# Mutating a helical minibinder against a bacterial hemerythrin domain

The target is a bacterial hemerythrin domain-containing protein, and the binder has 63 residues, with two helices facing it.

Target sequence: MTPFPFSEREDMLHTEESESASEWSPATLHLVDEHERFRAKMAKWQKALEDSDDAERRRILRDIAAFLDGEVELHARKEDEVYFPALEPYHATLLMYEAHDLIRNEVASFKEALTAWERGELPFSKVQTALERVFTLLHDHFGEEELVYFPAAERNWSEAEKAEVWEKMQAFLRDESETQDTQNQQGGVKR

Starting design: MEESIKRFILLIEDFLQTPEYLLELIKNSDSEKEAKEDIYALAYFVRVITKRLNYKAEKILKQ

Co-folded model of the target and the binder:
Amino acid sequence: MTPFPFSEREDMLHTEESESASEWSPATLHLVDEHERFRAKMAKWQKALEDSDDAERRRILRDIAAFLDGEVELHARKEDEVYFPALEPYHATLLMYEAHDLIRNEVASFKEALTAWERGELPFSKVQTALERVFTLLHDHFGEEELVYFPAAERNWSEAEKAEVWEKMQAFLRDESETQDTQNQQGGVKR
Amino acid sequence: MEESIKRFILLIEDFLQTPEYLLELIKNSDSEKEAKEDIYALAYFVRVITKRLNYKAEKILKQ
């Protein structure tokens, strides 16, 4: 897998004022930062799997599954529920919602393969293949966003729209936490 | 079958908007540097998205 296309582009665009990504809004920079962290984690795990025994493989693959269900899913939800809806008036986003659904489906397939391997029902090579499909989809998807959709948002959004998107993204986790707490309280205290 | 075909049509319609958008940016660009960036983005988008559309089309054909 080649490095992040955005990084190569930054090398070619080296000036203080003309580097588009360094002047992007906080909402977009937040998502780019997550992409970079995810790429780093995926690369570290792929390397670790090359030199691992089955006990280490199990631990690493379970950490990957947790990452996919946690950090990656939350990232996709911020995009699905805040970022892309705000972009819709300016640019078609259906392909991005479809990409997230495809990735979710492939994550489910990876998790099924992992479970089957842990039970001795599937060779490790099949789990590797399933994981590679997920990581390939993620790398391709991150590139699509960074080269097309993030620039489109930055070109079209007003400063007020950029601020609103960032505010909603920051509130996203708080609203989920409050909803979780409220549901528990509603079950116990409603009359 | 009809539902998966309808869904695929919507995906194609969505896909087509982006190359047209990027092509318009390239044609009207005042900056050679920005035009080169948009050319790269267009080529990347077409390559990656058509891989995905081909995979989906194959699934529709087989189901």

The target site is mostly helical. It offers nonpolar side chains (L94, L95, L147, V148, Y149), acidic ones (E98, D140, E144) and a loop carrying H91 and A92. All structures and binding effects here come from computer modelling, not from measurement. Each trial mutates the working design, the best so far, and is compared with it.

## Trial 1: Y44->S and V48->H

Y44->S with V48->H, in binder helix 2, ranks worse. Y44 lies across target G143, E144 and L147 and hydrogen-bonds to the D140 backbone, whereas serine only grazes L147. H48 keeps valine's contact with D140 but not E144, and binder K51 loses its salt bridge to D140. Reduced coverage of this helix is a plausible cause, though neither mutation is isolated.

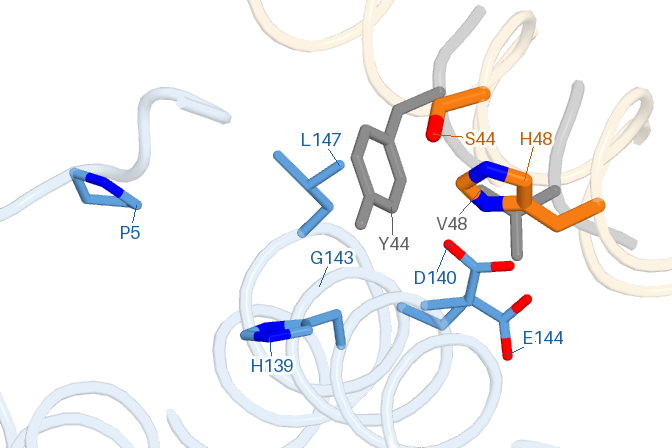
Y44->S and V48->H near target D140, E144 and L147, with old side chains gray, new ones orange and target residues blue. The close-ups each come from a single predicted structure, whose polar contacts are dashed; the text counts only contacts that most of the models share.

## Trial 2: A41->M and F45->P

Combining A41->M and F45->P in helix 2 is predicted to be strongly deleterious. M41 still meets target L147, but P45 gives up phenylalanine's contacts with L95 and Y149. The binder shifts, losing links to target H91 and R155. Proline lacks the backbone NH a helix needs, so distortion is plausible, and the larger methionine may contribute.

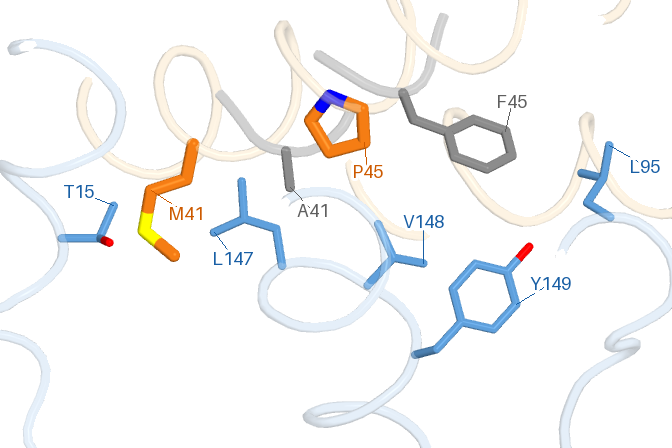
F45->P and A41->M with target L95, L147, V148 and Y149.

## Trial 3: A41->Y

A41->Y ranks far worse. The alanine's small methyl group rests against target L147, and with tyrosine there the model cannot place the binder reliably. The likely reading is that this spot lacks room for a ring.

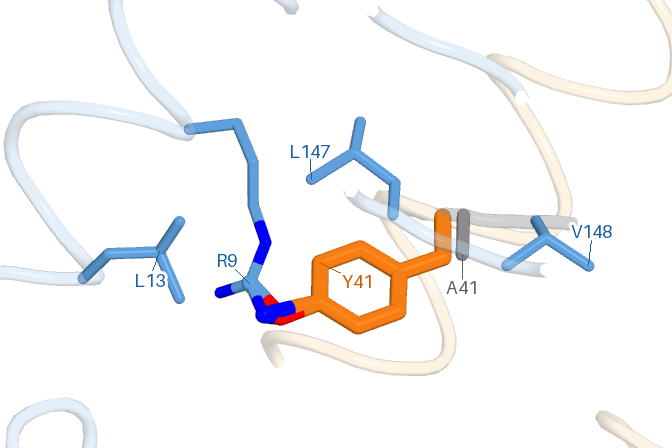
A41->Y near target L147 and V148.

## Trial 4: I49->T

I49->T, in helix 2, is predicted to be beneficial. Threonine retains isoleucine's contact with target L95 and adds a hydrogen bond to E144. With both a methyl and a hydroxyl, it seems suited to this boundary between nonpolar and acidic surface. T49 enters the working design.

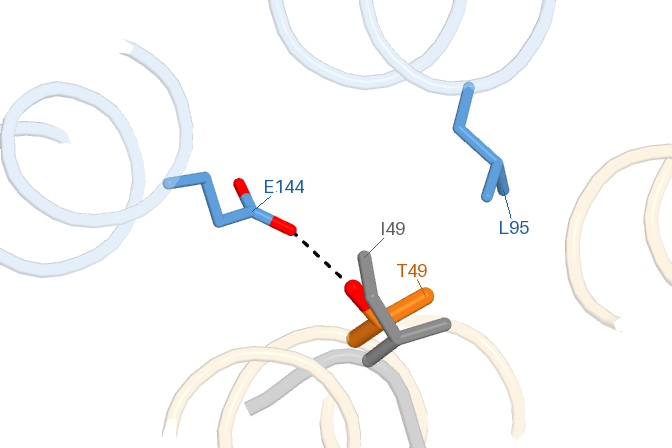
I49->T with target L95 and E144.

## Trial 5: R7->Y

In helix 1, R7->Y is predicted to be neutral. Arginine and tyrosine both lean on target L94, so the ring apparently adds little to what arginine's hydrocarbon stem provides. R7 stays.

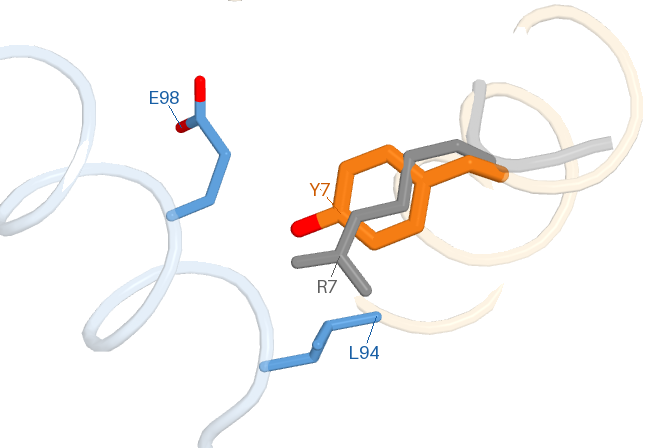
R7->Y with target L94 and E98.

## Trial 6: T18->V and P19->V

T18->V together with P19->V, in helix 1, is predicted to boost binding. V18 trades a hydrogen bond to target H91 for nonpolar contact with it, while position 19 has no lasting target contact either way. Further along, binder L22 now meets target V148 and L25 meets R155. Removing proline may let the helix lie closer, but the mutations' effects cannot be separated. Both are carried forward.

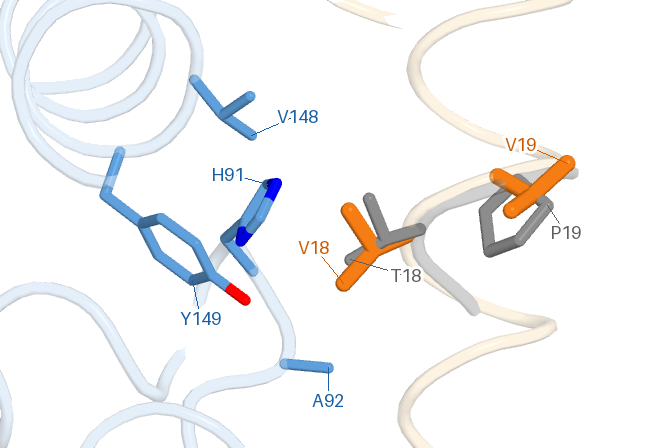
T18->V and P19->V near target H91, A92, V148 and Y149.

## Trial 7: K56->R

K56->R, late in helix 2, leaves the ranking about level. Lysine rests against target E98 and forms a salt bridge with it. Arginine preserves the bridge, suggesting either positive side chain serves. K56 remains.

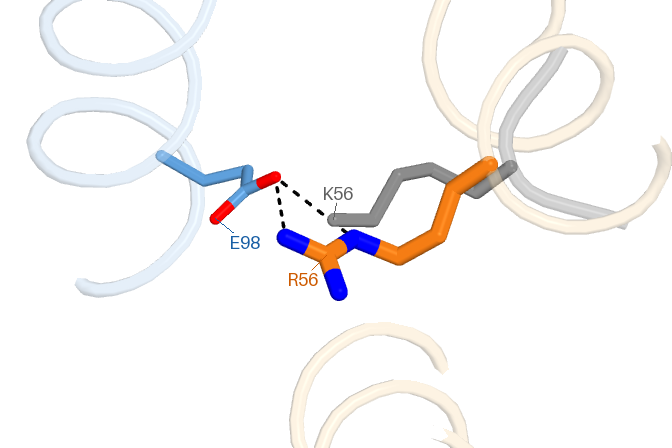
K56->R with target E98.

## Trial 8: Y21->T and E37->H

The pair Y21->T and E37->H is predicted to be harmless. In helix 1, Y21 contacts target H91 and A152 and hydrogen-bonds to N156, while threonine merely brushes H91 and R155. In helix 2, H37 loses a faint contact with target M12. These losses do not explain the unchanged ranking. Neither mutation is kept.

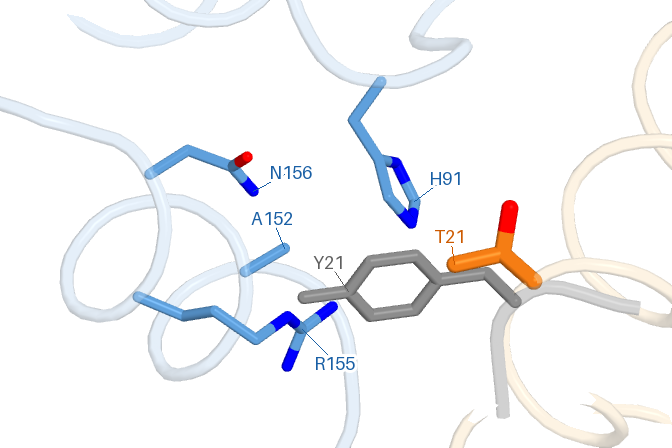
Y21->T with target H91, A152, R155 and N156.

## Trial 9: F15->Y and Y40->S

F15->Y plus Y40->S makes little predicted difference. In helix 1, the ring at 15 meets target L95 with or without a hydroxyl. In helix 2, S40 lets go of target L147 and only skims R9 and M12, hinting that the Y40 ring is dispensable. The working design stands.

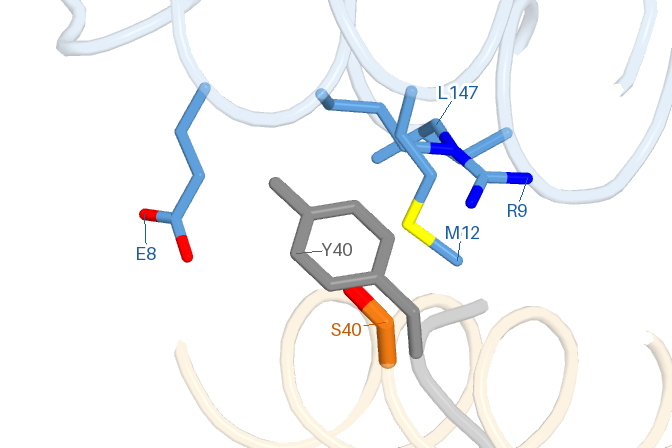
Y40->S near target R9, M12 and L147.

## Trial 10: V48->K

V48->K is predicted to be neutral. Lysine covers target D140 and E144 as valine does and adds a salt bridge to D140. The bridge may barely repay the cost of stripping water from the charges, especially as binder K51 already pairs with D140. V48 stays.

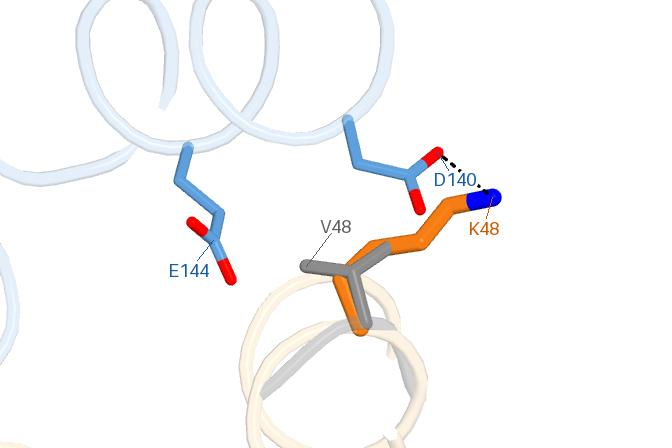
V48->K with target D140 and E144.

## Trial 11: K33->S

K33->S, early in helix 2, ranks about the same and is set aside. Lysine only grazes target E16 and E17, so serine, which makes no persistent contact, probably forfeits little.

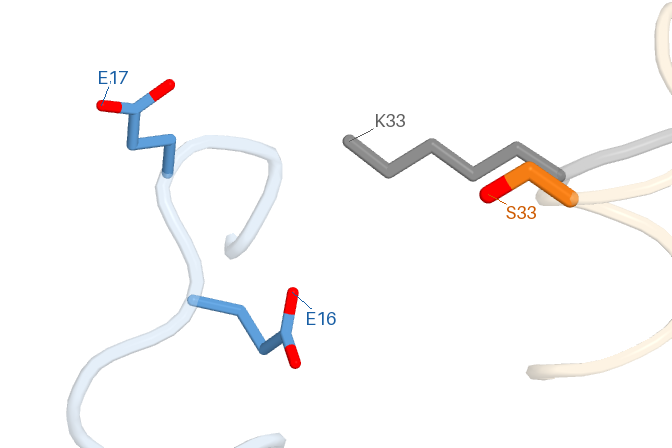
K33->S near target E16 and E17.

## Trial 12: L25->I and E37->I

L25->I with E37->I is predicted to leave binding essentially unchanged. Position 25, in helix 1, still touches target R155. Where E37 brushes M12, isoleucine settles against target R9, M12 and L13, and binder Y40 gains a hydrogen bond to E8. Added contact near the target's N-terminus brings no evident benefit, and the pair is dropped.

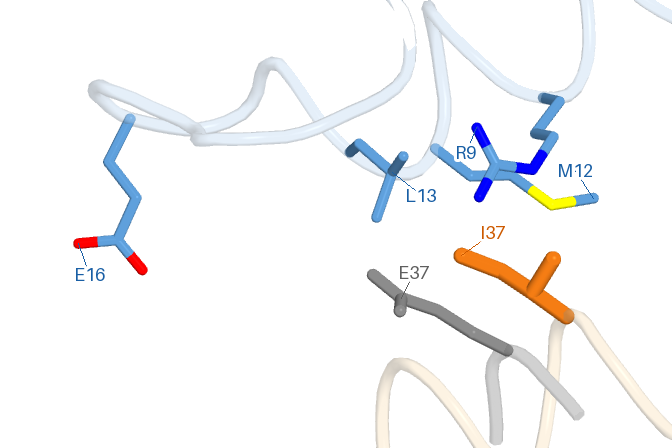
E37->I with target R9, M12, L13 and E16.

## Trial 13: D14->L and Y40->L

D14->L alongside Y40->L is predicted to diminish binding. In helix 1, D14 hydrogen-bonds to the backbone of target L94 and L95, as a carboxylate can with exposed NH groups. Leucine touches both residues but cannot make those bonds. Binder F15 also loses target L95, Q17 loses A92, and L40 leaves L147. Since Y40->S was tolerated in its pairing, D14->L is the likelier cause.

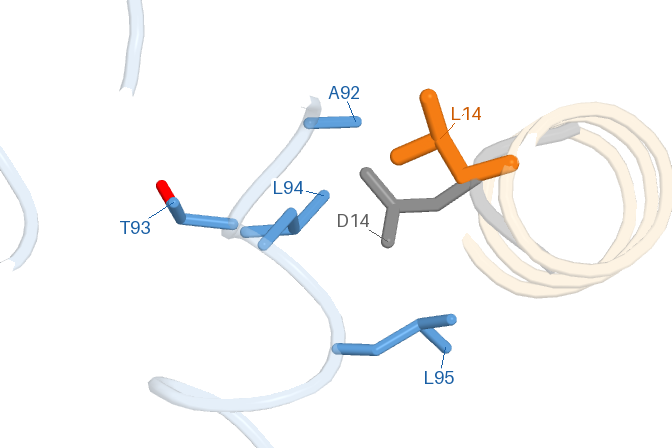
D14->L with target A92, T93, L94 and L95.

## Trial 14: K33->Y

K33->Y has no appreciable predicted effect and is not adopted. Like serine, tyrosine loses the marginal contact with target E16 and E17, consistent with a position on the fringe of the interface.

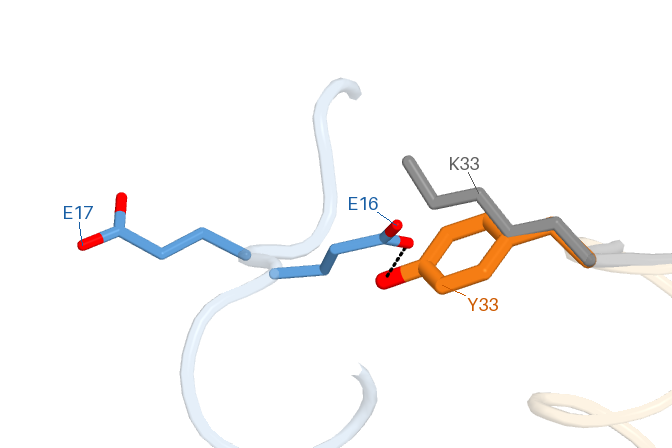
K33->Y near target E16 and E17.

## Trial 15: D38->F and F45->R

Together, D38->F and F45->R in helix 2 are predicted to be very harmful. F38 reaches target R155, where aspartate has no stable contact in the working design. R45 keeps the contacts with L95, V148 and Y149, adding a salt bridge to E144 and a hydrogen bond to Y149. However, binder T49 loses its bond to E144. Burying a charge among nonpolar residues may cost more than the new bonds return, though F38 could share responsibility.

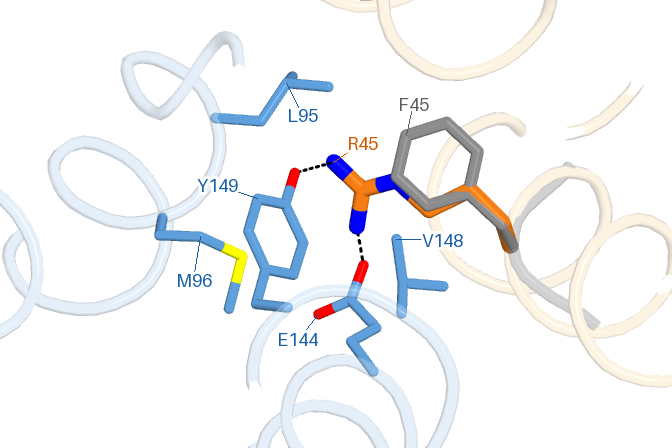
F45->R with target L95, E144, V148 and Y149.

## Trial 16: D14->L and K56->H

D14->L paired with K56->H ranks worse. L14 again lacks the backbone hydrogen bonds to target L94 and L95, and binder F15 and Q17 again lose their contacts. H56 replaces the salt bridge to target E98 with a hydrogen bond. The recurring losses point toward D14->L, although it is never tested alone.

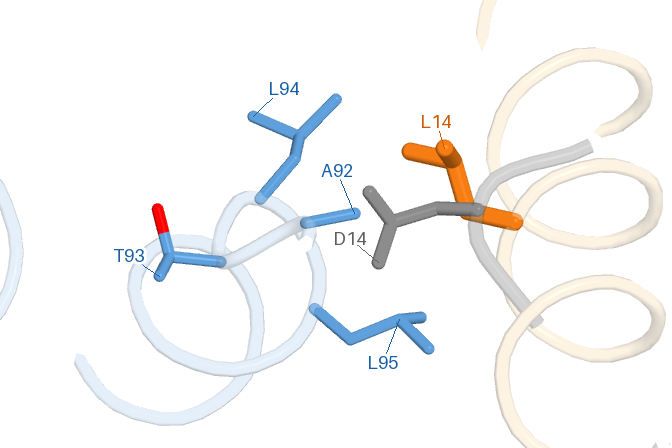
D14->L beside target A92, T93, L94 and L95.

## Trial 17: F45->L

F45->L is predicted to be neutral. Leucine keeps target V148 but loses L95 and Y149, and binder L11 and D14 stop packing against L95. The contacts leave this tolerance unexplained, though being nonpolar and helix-friendly may be enough here. F45 stays.

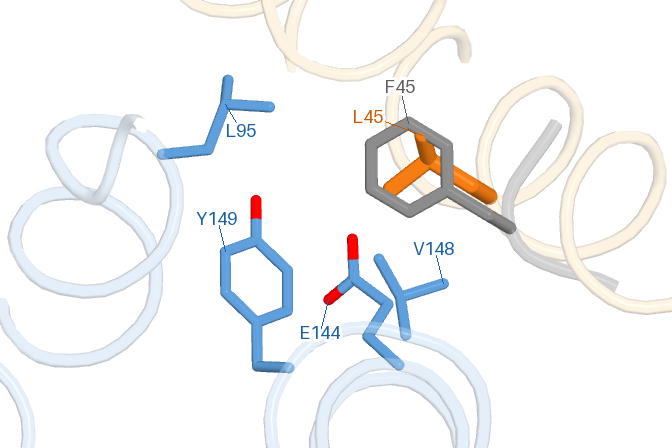
F45->L with target L95, E144, V148 and Y149.

## Trial 18: E24->D

E24->D, in helix 1, ranks about level and is not kept. Neither acid makes lasting contact with the target, so shortening the side chain presumably matters little.

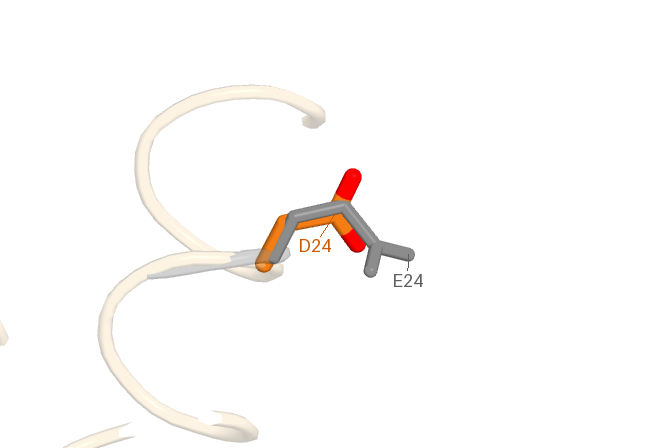
E24->D, with no target residue near enough to be drawn.

## The final design

The best design carries I49->T, T18->V and P19->V. It ranks far better than the start, and its interface is predicted with confidence.

Final sequence: MEESIKRFILLIEDFLQVVEYLLELIKNSDSEKEAKEDIYALAYFVRVTTKRLNYKAEKILKQ

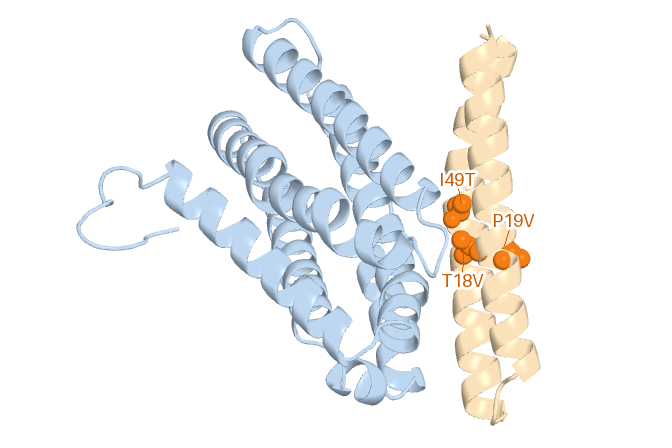
The final complex, with the target pale blue, the binder pale orange and the side chains that differ from the start as orange spheres.

## What the predictions favor

This target appears to want a nonpolar center bordered by well-placed polar groups. The predictions favor phenylalanine or leucine at binder position 45 against target V148, a small residue at 41 against L147, and threonine at 49 between L95 and E144. As a pair, valines at 18 and 19 are favored, with helix 1 reaching target V148 and R155.

Evidence from paired mutations also supports keeping binder D14 for the L94 and L95 backbone, and Y44 across G143, E144 and L147. Positive residues at 51, 52 and 56 complement target D140, E144 and E98, although 51 and 52 go untested.

The predictions argue against a bulky ring at 41 and, less directly, against proline or arginine at 45 and leucine at 14. The substitutions tried at binder positions 24, 33 and 37 offer no clear gain, even when they add contacts.